Stepwise mutation of a minibinder against a DUF5063 domain-containing protein

The target was a DUF5063 domain-containing protein from the Telluria group, possibly a single domain of it.

Target sequence: MTSIDDFAIAVRGFCDWAELAASATTAKSEMLLARRHLSTLYAMAANLPECECEWVDSTLTRNDWTVTFKRFGQLPVGYYGTICNPLEVPAAESALGDLADDLADIWRDLKKGLFLFDAGDRAAAASQWQESFTIHWGDHAANALAVVHFWIGQNRYTD

Starting minibinder: MAAPYTDDDREFLAAYRRFYSSGGPENVSPKDLAILERIFDKFERGESTPRELRFARHYIDDYLR

Predicted starting complex, target first:
């Protein structure tokens, strides 16, 4: 079982990385960091305790999301191929994923919970993180991790 | 005769109507649109959970903010 305090540390690490300007790092370094953050967050979130609390409206704006989206626009992967329903076999049609969109959406969900955690509402933070993982950012994270991992393997000798 | 809507049901439906009237489908990612439409389809079949409806309502409210 993942402790809420340990998850908050991982969330803060990801959010700090997402909020930094990318200019001091290489494309490969950014992809390695993305893989590390995404894999850590995914594994920990899958073991968060269930906690039922009312969601609180976010203070985050669309402009806040857009800043994070643009920060990830410099990554070496933008659009990528995916499928909407991997349980449908054969897959009915391909879909278009967007790595910057994935990371910005994950950031928004996690940051909302981090505000609650820092305000002392650990139960609301855990509920926000666990519910949004199940319904939203977990899907983004799984898709993003797959494409990031593939890119790193294709580029292991290019840095 | 349809079962009475709960307060959560009414809030979800109100948010869903605002999302569509605001042009939301053209302004969110295809993945997020698919998630919201799946939740609505489940709601129409009586298969949605309060957790899903709450997520959809808050997602839409955050989008409109």
């Amino acid at each position: 079982m993942t402790s809420i305090d340990d998850f908050a540390i991982a969330v803060r690490g990801f959010c700090d990385w997402a909020e930094l300007a990318a200019s001091a790092t290489t494309a490969k370094s950014e992809m390695l960091l993305a893989r590390r953050h995404l894999s850590t967050l995914y594994a920990m979130a899958a073991n968060l305790p269930e906690c039922e609390c009312e969601w609180v409206d976010s203070t985050l704006t669309r402009n806040d999301w857009t800043v994070t989206f643009k920060r990830f626009g410099q990554l070496p992967v933008g659009y990528y191929g995916t499928i909407c329903n991997p349980l449908e076999v054969p897959a009915a049609e391909s879909a278009l994923g967007d790595l910057a969109d994935d990371l910005a959406d994950i950031w928004r969900d996690l940051k909302k919970g981090l505000f609650l955690f820092d305000a002392g509402d650990r139960a609301a933070a855990a509920s926000q993180w666990q519910e949004s993982f199940t319904i939203h950012w977990g899907d983004h994270a799984a898709n993003a991790l797959a494409v990031v991992h593939f890119w790193i393997g294709q580029n292991r000798y290019t840095d | 005769m349809a079962a009475p809507y709960t307060d959560d049901d009414r809030e979800f439906l109100a948010a869903y109507r605002r999302f569509y009237s605001s042009g939301g489908p053209e302004n969110v990612s295809p993945k997020d649109l698919a998630i919201l439409e799946r939740i609505f389809d489940k709601f129409e079949r009586g298969e949605s959970t309060p957790r899903e409806l709450r997520f959809a309502r808050h997602y839409i409210d955050d989008y409109l903010r």

All structures and binding effects described here were predicted by computation, and none was measured in a laboratory.

Step 1 changed D to H at position 32, in the binder's second helix. The aspartate hydrogen-bonded to target H136 and H140, although it lay near the like-charged D105. The mutation was predicted to be damaging, and the starting design remained the template. The variant could not be placed reliably on the target, suggesting that a small carboxylate suited the two histidines better than another ring did.

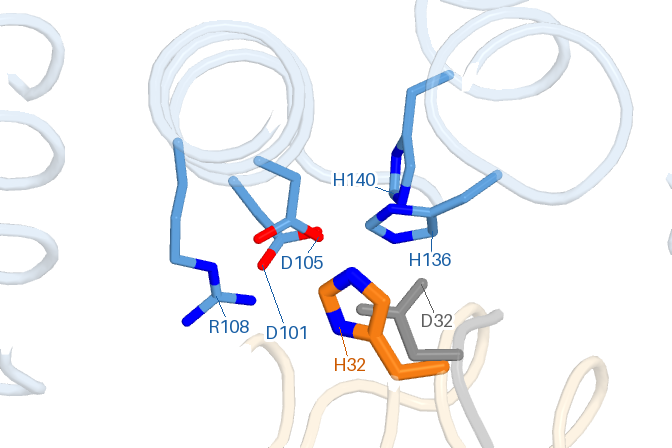
D to H at position 32, overlaid on the earlier pose near target D105, H136 and H140, with the old side chain gray, the new one orange and target residues blue. Each close-up shows one of several predicted models, with close polar atoms joined by dashes; the text counts only contacts that most of the models share.

Step 2 changed R to Y at position 57 and Y to I at position 63, both in the third helix. R57 had no stable target contact, while Y63 rested against target R62. The pair was predicted to be tolerated, without gain, and was not kept. Y57 stayed out of contact and I63 only grazed target R62 and R108, so the ring at 63 seemed dispensable.

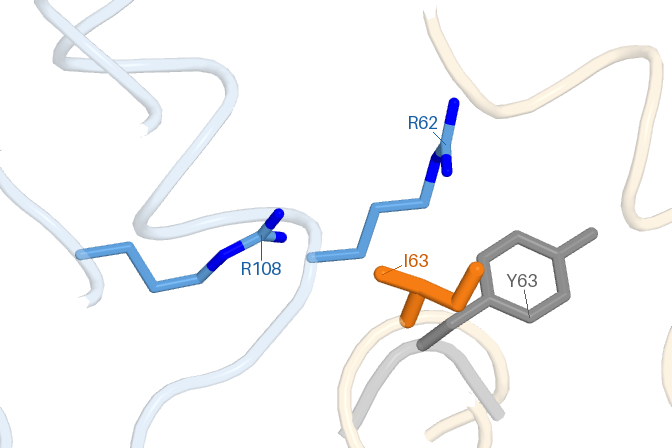
Y to I at position 63, with target R62 and R108.

Step 3 changed D to Y at position 61, where the third helix held an aspartate near target D57. The computed effect was neutral, and the template stood. Y61 found no lasting partner, though binder H58 gained a hydrogen bond to target W55. The repulsion that was removed had probably cost little.

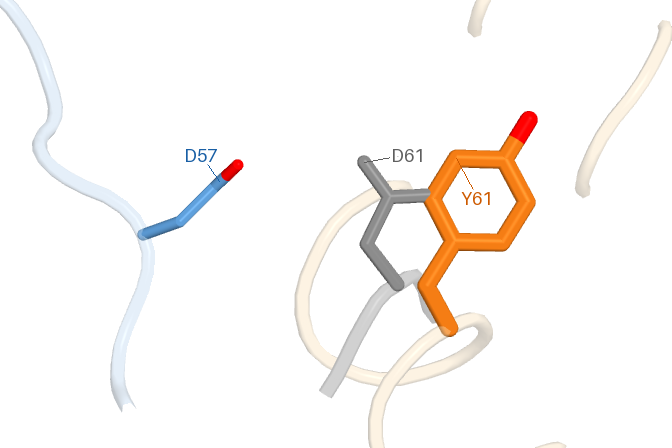
D to Y at position 61, with target D57.

Step 4 made two third-helix mutations, F to Y at position 55 and Y to L at position 59. F55 lay against target W55, I135 and H136, and Y59 against H136. The variant was about level by the score and was set aside. Y55 contacted target W55, E131 and I135, while L59 retained H136. Both replacements apparently preserved enough nonpolar surface to cover this patch.

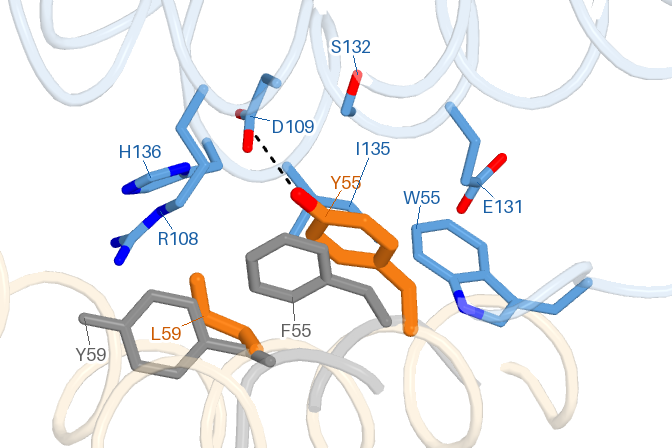
F to Y at position 55 and Y to L at position 59, with target W55, E131, I135 and H136.

Step 5 changed S to E at position 29, in the loop before the second helix, and R to Q at position 51, in the third. S29 skimmed target D101, D105 and H140; R51 formed a salt bridge with target E50, hydrogen-bonded to Q130 and touched E131. Predicted binding was essentially unchanged, so neither was kept. E29 sat near the like-charged D101 and D105, and Q51 retained only E131. The arginine's polar bonds therefore appeared nonessential.

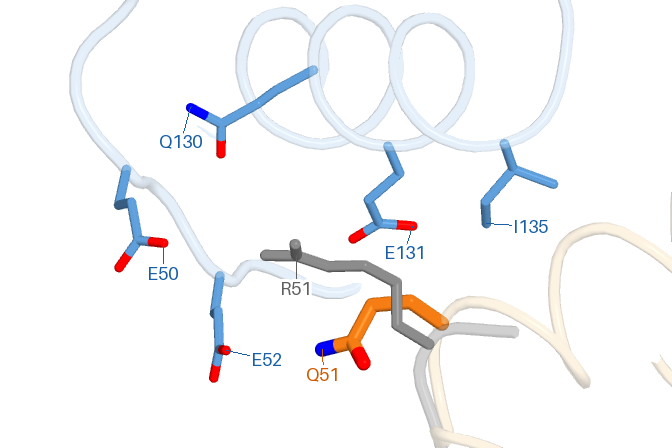
R to Q at position 51, with target E50, Q130 and E131.

Step 6 changed R to H at position 54 and Y to Q at position 63. In the third helix, R54 formed a salt bridge with target E52, and Y63 leaned on target R62. The result was a poorer predicted binder and was discarded. No dependable binding arrangement emerged. The shorter, mostly neutral histidine may have lost the salt bridge, but the polar glutamine could also have been responsible.

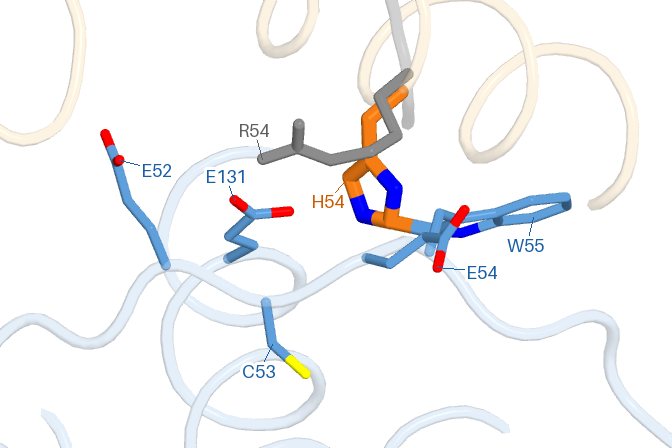
R to H at position 54, with target E52, E54 and W55.

Step 7 changed H to Y at position 58 and R to Y at position 65, the binder's terminus. H58 touched target W55 and hydrogen-bonded to D57, while R65 bonded to the backbone of target S58. The predicted effect was negligible, and the template was retained. The binder shifted, with Y58 against target W55 and S58 and the backbone of Y65 bonded to target R62. Binder R38 gained a salt bridge to target D139 while binder D62 lost one to K112, so gains and losses may have cancelled.

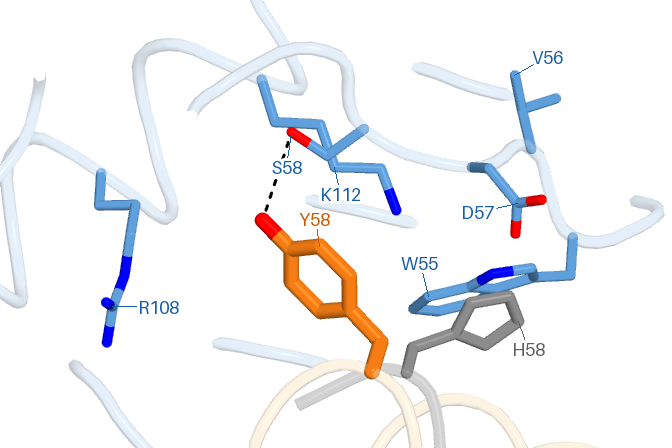
H to Y at position 58, with target W55, D57 and S58.

Step 8 changed K to F at position 31, in the second helix, and R to K at position 65. K31 lay along target D139 and H140, forming a salt bridge with the former, and R65 bonded to the target S58 backbone. These mutations were computed to be tolerated but were not adopted. K65 kept the bond, and F31 settled against target T82, C84, H140 and N143. Nonpolar contact could apparently substitute for the lysine's charge pair.

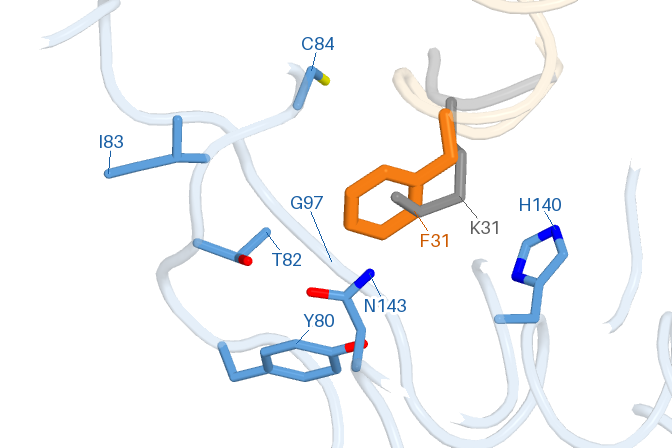
K to F at position 31, with target T82, C84, H140 and N143.

Step 9 changed I to E at position 39, a second-helix residue that only brushed target I135. The mutation was predicted to be advantageous, and the variant became the template. E39 rested against I135, presumably through the nonpolar stem of its side chain, and the binder shifted. Binder K31 and A34 reached target C84, and I35 reached I135, while K31 lost its salt bridge to D139 and F55 left H136. The benefit probably came from this reseating, since glutamate has no special chemical fit with isoleucine.

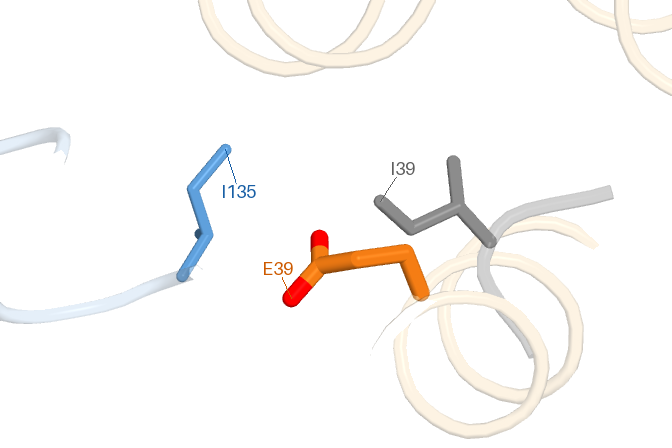
I to E at position 39, with target I135.

Step 10 changed I to V at position 35 and Y to F at position 59. In the new template, I35 contacted target I135, H136 and D139, while Y59 touched I135 and H136 and hydrogen-bonded to the latter. The combination was computed to be unfavorable and was dropped. The shorter V35 no longer reached H136, and F59 stayed in place without the hydrogen bond. Either loss could have loosened the fit around that histidine.

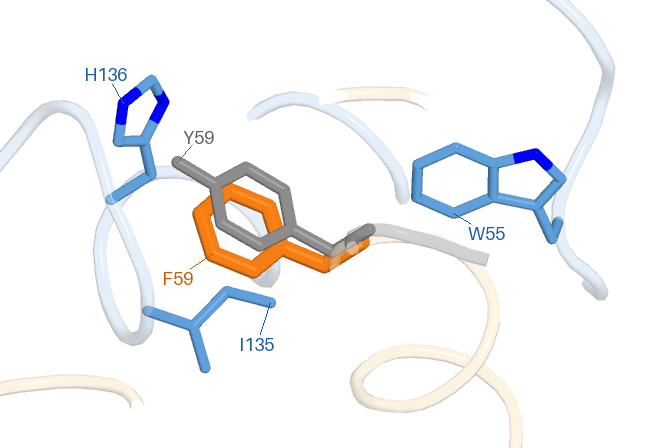
Y to F at position 59, with target W55, I135 and H136.

Step 11 changed K to L at position 31 and R to A at position 51. K31 hydrogen-bonded to the backbone of target C84 and touched H140; R51 lay against target E52 and formed a salt bridge with E131. This variant was superior by the score, and both mutations were carried forward. L31 nestled against target C84, D139 and H140, A51 met C53, and binder F55 gained S132. Replacing long, flexible charged side chains with nonpolar ones may have allowed a closer fit, though their separate contributions were unknown.

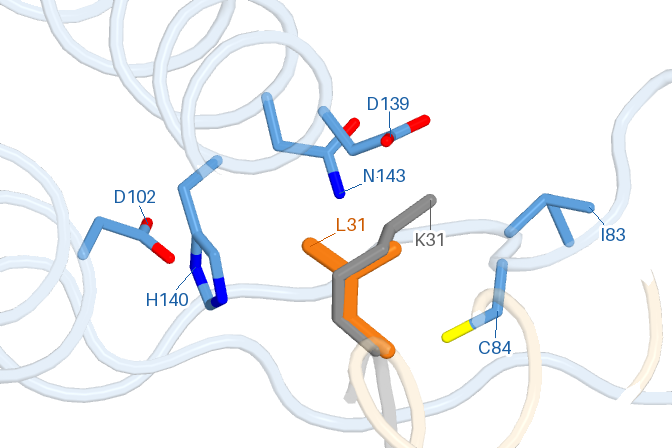
K to L at position 31, with target C84, D139 and H140.

Step 12 changed E to Q at position 52 and A to R at position 56, both in the third helix. E52 of the binder sat near the like-charged target E131, and A56 made glancing contact with target I135. The predicted effect was strongly negative, and the template was left as it was. Q52 touched target C53 and R56 pressed on I135, while binder I35 lost H136 and F55 lost S132. A bulky charged residue at 56 may have crowded the nonpolar patch, although it was not tested alone.

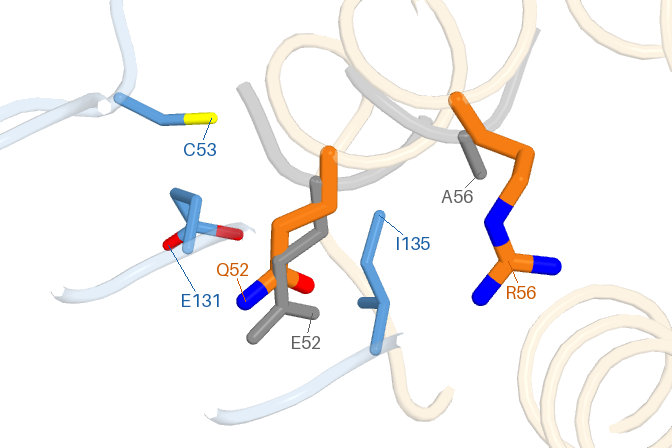
E to Q at position 52 and A to R at position 56, with target C53, E131 and I135.

Step 13 changed Y to F at position 59 and Y to L at position 63. Y59 now contacted target W55, I135 and H136 and hydrogen-bonded to D109 and H136, while Y63 lay against W55 and R108. The outcome was a better predicted binder, which became the template. F59 kept I135 and H136, L63 had no persistent contact, and the backbone of binder R65 bonded to target R62. The contacts did not readily explain the gain. The hydroxyl at 59 seemed unnecessary, however, making V35 the likelier cause of the setback in step 10, albeit on a different template.

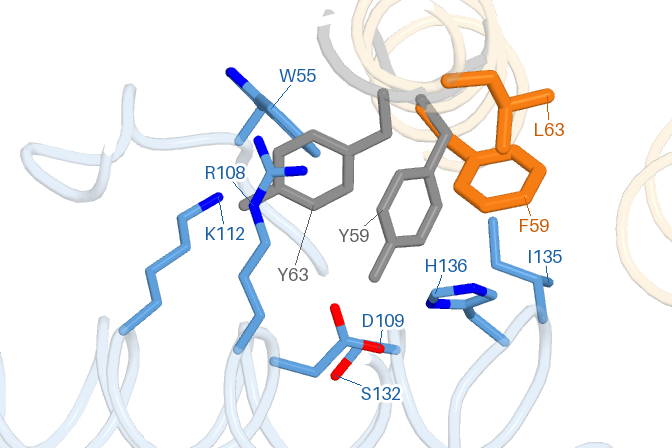
Y to F at position 59 and Y to L at position 63, with target W55, R108, D109, I135 and H136.

Step 14 changed S to V at position 48, in the loop before the third helix, and F to Q at position 55. S48 had no regular target partner, whereas F55 lay among target W55, E131, S132 and I135. The pair was predicted to be severely damaging and was rejected. Its position on the target became uncertain. Loss of the ring was the likely cause, since tyrosine had been accepted at 55 in step 4, but an effect of valine on the loop could not be excluded.

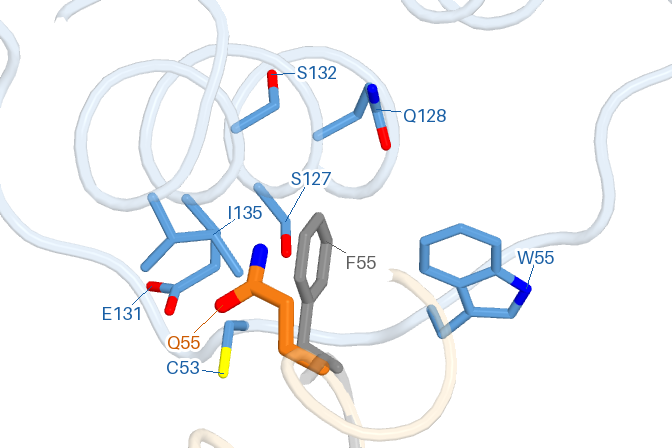
F to Q at position 55, overlaid on the earlier pose, with target W55, E131, S132 and I135.

Step 15 changed D to E at position 32 and R to K at position 38, both in the second helix. D32 hydrogen-bonded to target H136 and H140; R38 formed a salt bridge with target D139 and bonded to the T134 backbone. Although both charges were conserved, the variant was far inferior by the score and was not kept. E32 retained the histidine bonds but lay near target D101 as well as D105. K38 kept only the salt bridge, and binder L31 lost C84 and D139. Side-chain length and shape apparently mattered at one or both positions.

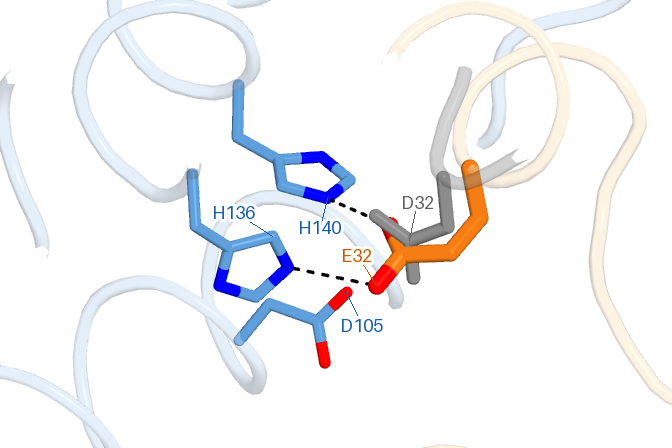
D to E at position 32, with target D105, H136 and H140.

Step 16 changed N to L at position 27, in a loop, and F to Y at position 40, in the second helix. Neither residue had a consistent target contact. The mutations were computed to be favorable and entered the template together. Neither replacement engaged the target, and binder I35 lost its contact with I135. The interface offered no explanation, though an effect on the binder's own fold was possible.

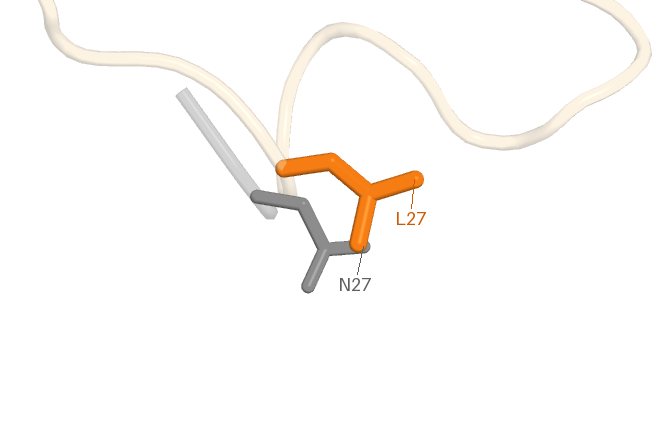
N to L at position 27, with no target residue close enough to be drawn.

Step 17 changed A to E at position 3, near the N terminus, and E to R at position 11, in the first helix. Both lacked stable contact with the target. The predicted effect was neutral, and the template did not change. The new residues also stayed off the interface, which probably explained why their charges mattered so little.

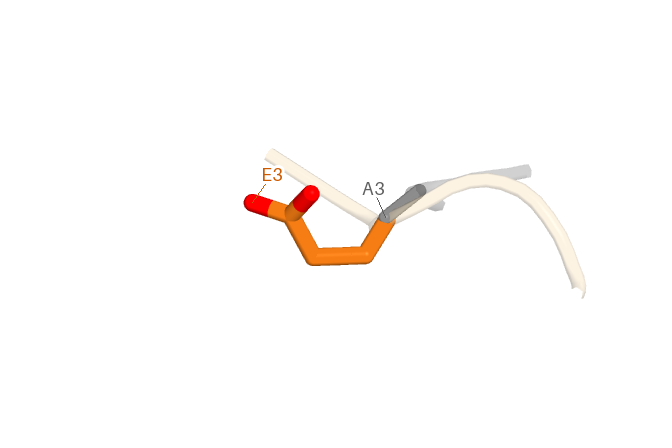
A to E at position 3, with no target residue within drawing range.

Step 18 changed A to S at position 51 and L to F at position 63. A51 lightly touched target C53, and L63 just reached target R62. The result was a much poorer predicted binder, so the template was retained. S51 met target E52 and hydrogen-bonded to E131, F63 grazed H136, and binder F59 lost I135. The third helix may have been unseated slightly, but the contacts did not show which mutation was responsible.

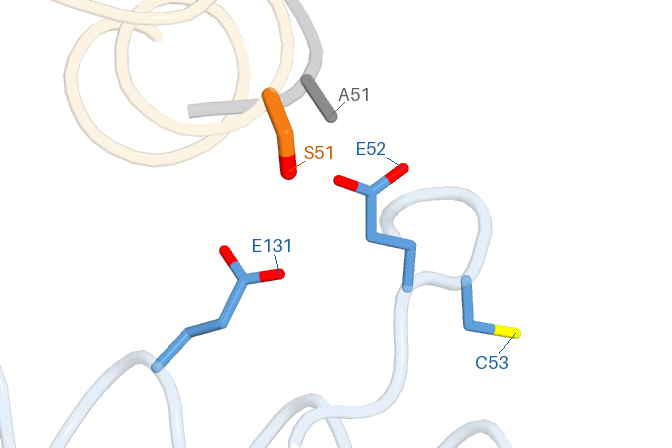
A to S at position 51, with target E52, C53 and E131.

The best design overall came from step 16. It carried L27, L31, E39, Y40, A51, F59 and L63, had a confidently modelled interface, and was a far better predicted binder than the starting design.

Final sequence: MAAPYTDDDREFLAAYRRFYSSGGPELVSPLDLAILEREYDKFERGESTPAELRFARHFIDDLLR

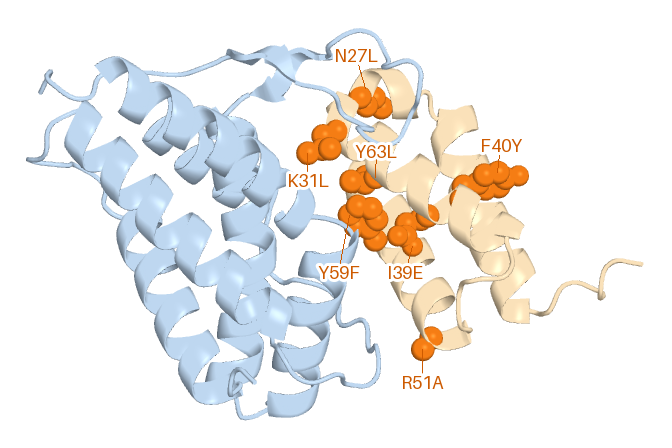
The final complex, with the target pale blue, the binder pale orange and side chains that differ from the start shown as orange spheres.

The predictions favored a binder whose second and third helices covered the target surface from I135 to H140, flanked by C84 and W55. On the second helix, they favored a small carboxylate, D32, for target H136 and H140, and R38 for target D139 and the T134 backbone. Nonpolar L31 and A34 covered target C84, I35 lay on H136 and D139, and E39, beside I135, was the only mutation shown to help on its own. On the third helix, they favored an aromatic ring at 55 between target W55 and I135, a large hydrophobic residue at 59 against H136, and alanine at 51 and 56. Binder H58 and D62 completed the contact with target W55.

The predictions argued against histidine at 32. With less certainty, because these mutations came in pairs, they also disfavored lengthening D32, shortening I35, replacing R38 with lysine, or introducing serine at 51, histidine at 54, glutamine at 55, arginine at 56, or glutamine or phenylalanine at 63. Extra polar bonds at the rim and relief of like-charge contacts brought no dependable predicted gain; the central nonpolar fit and the bonds of D32 and R38 appeared more important to preserve.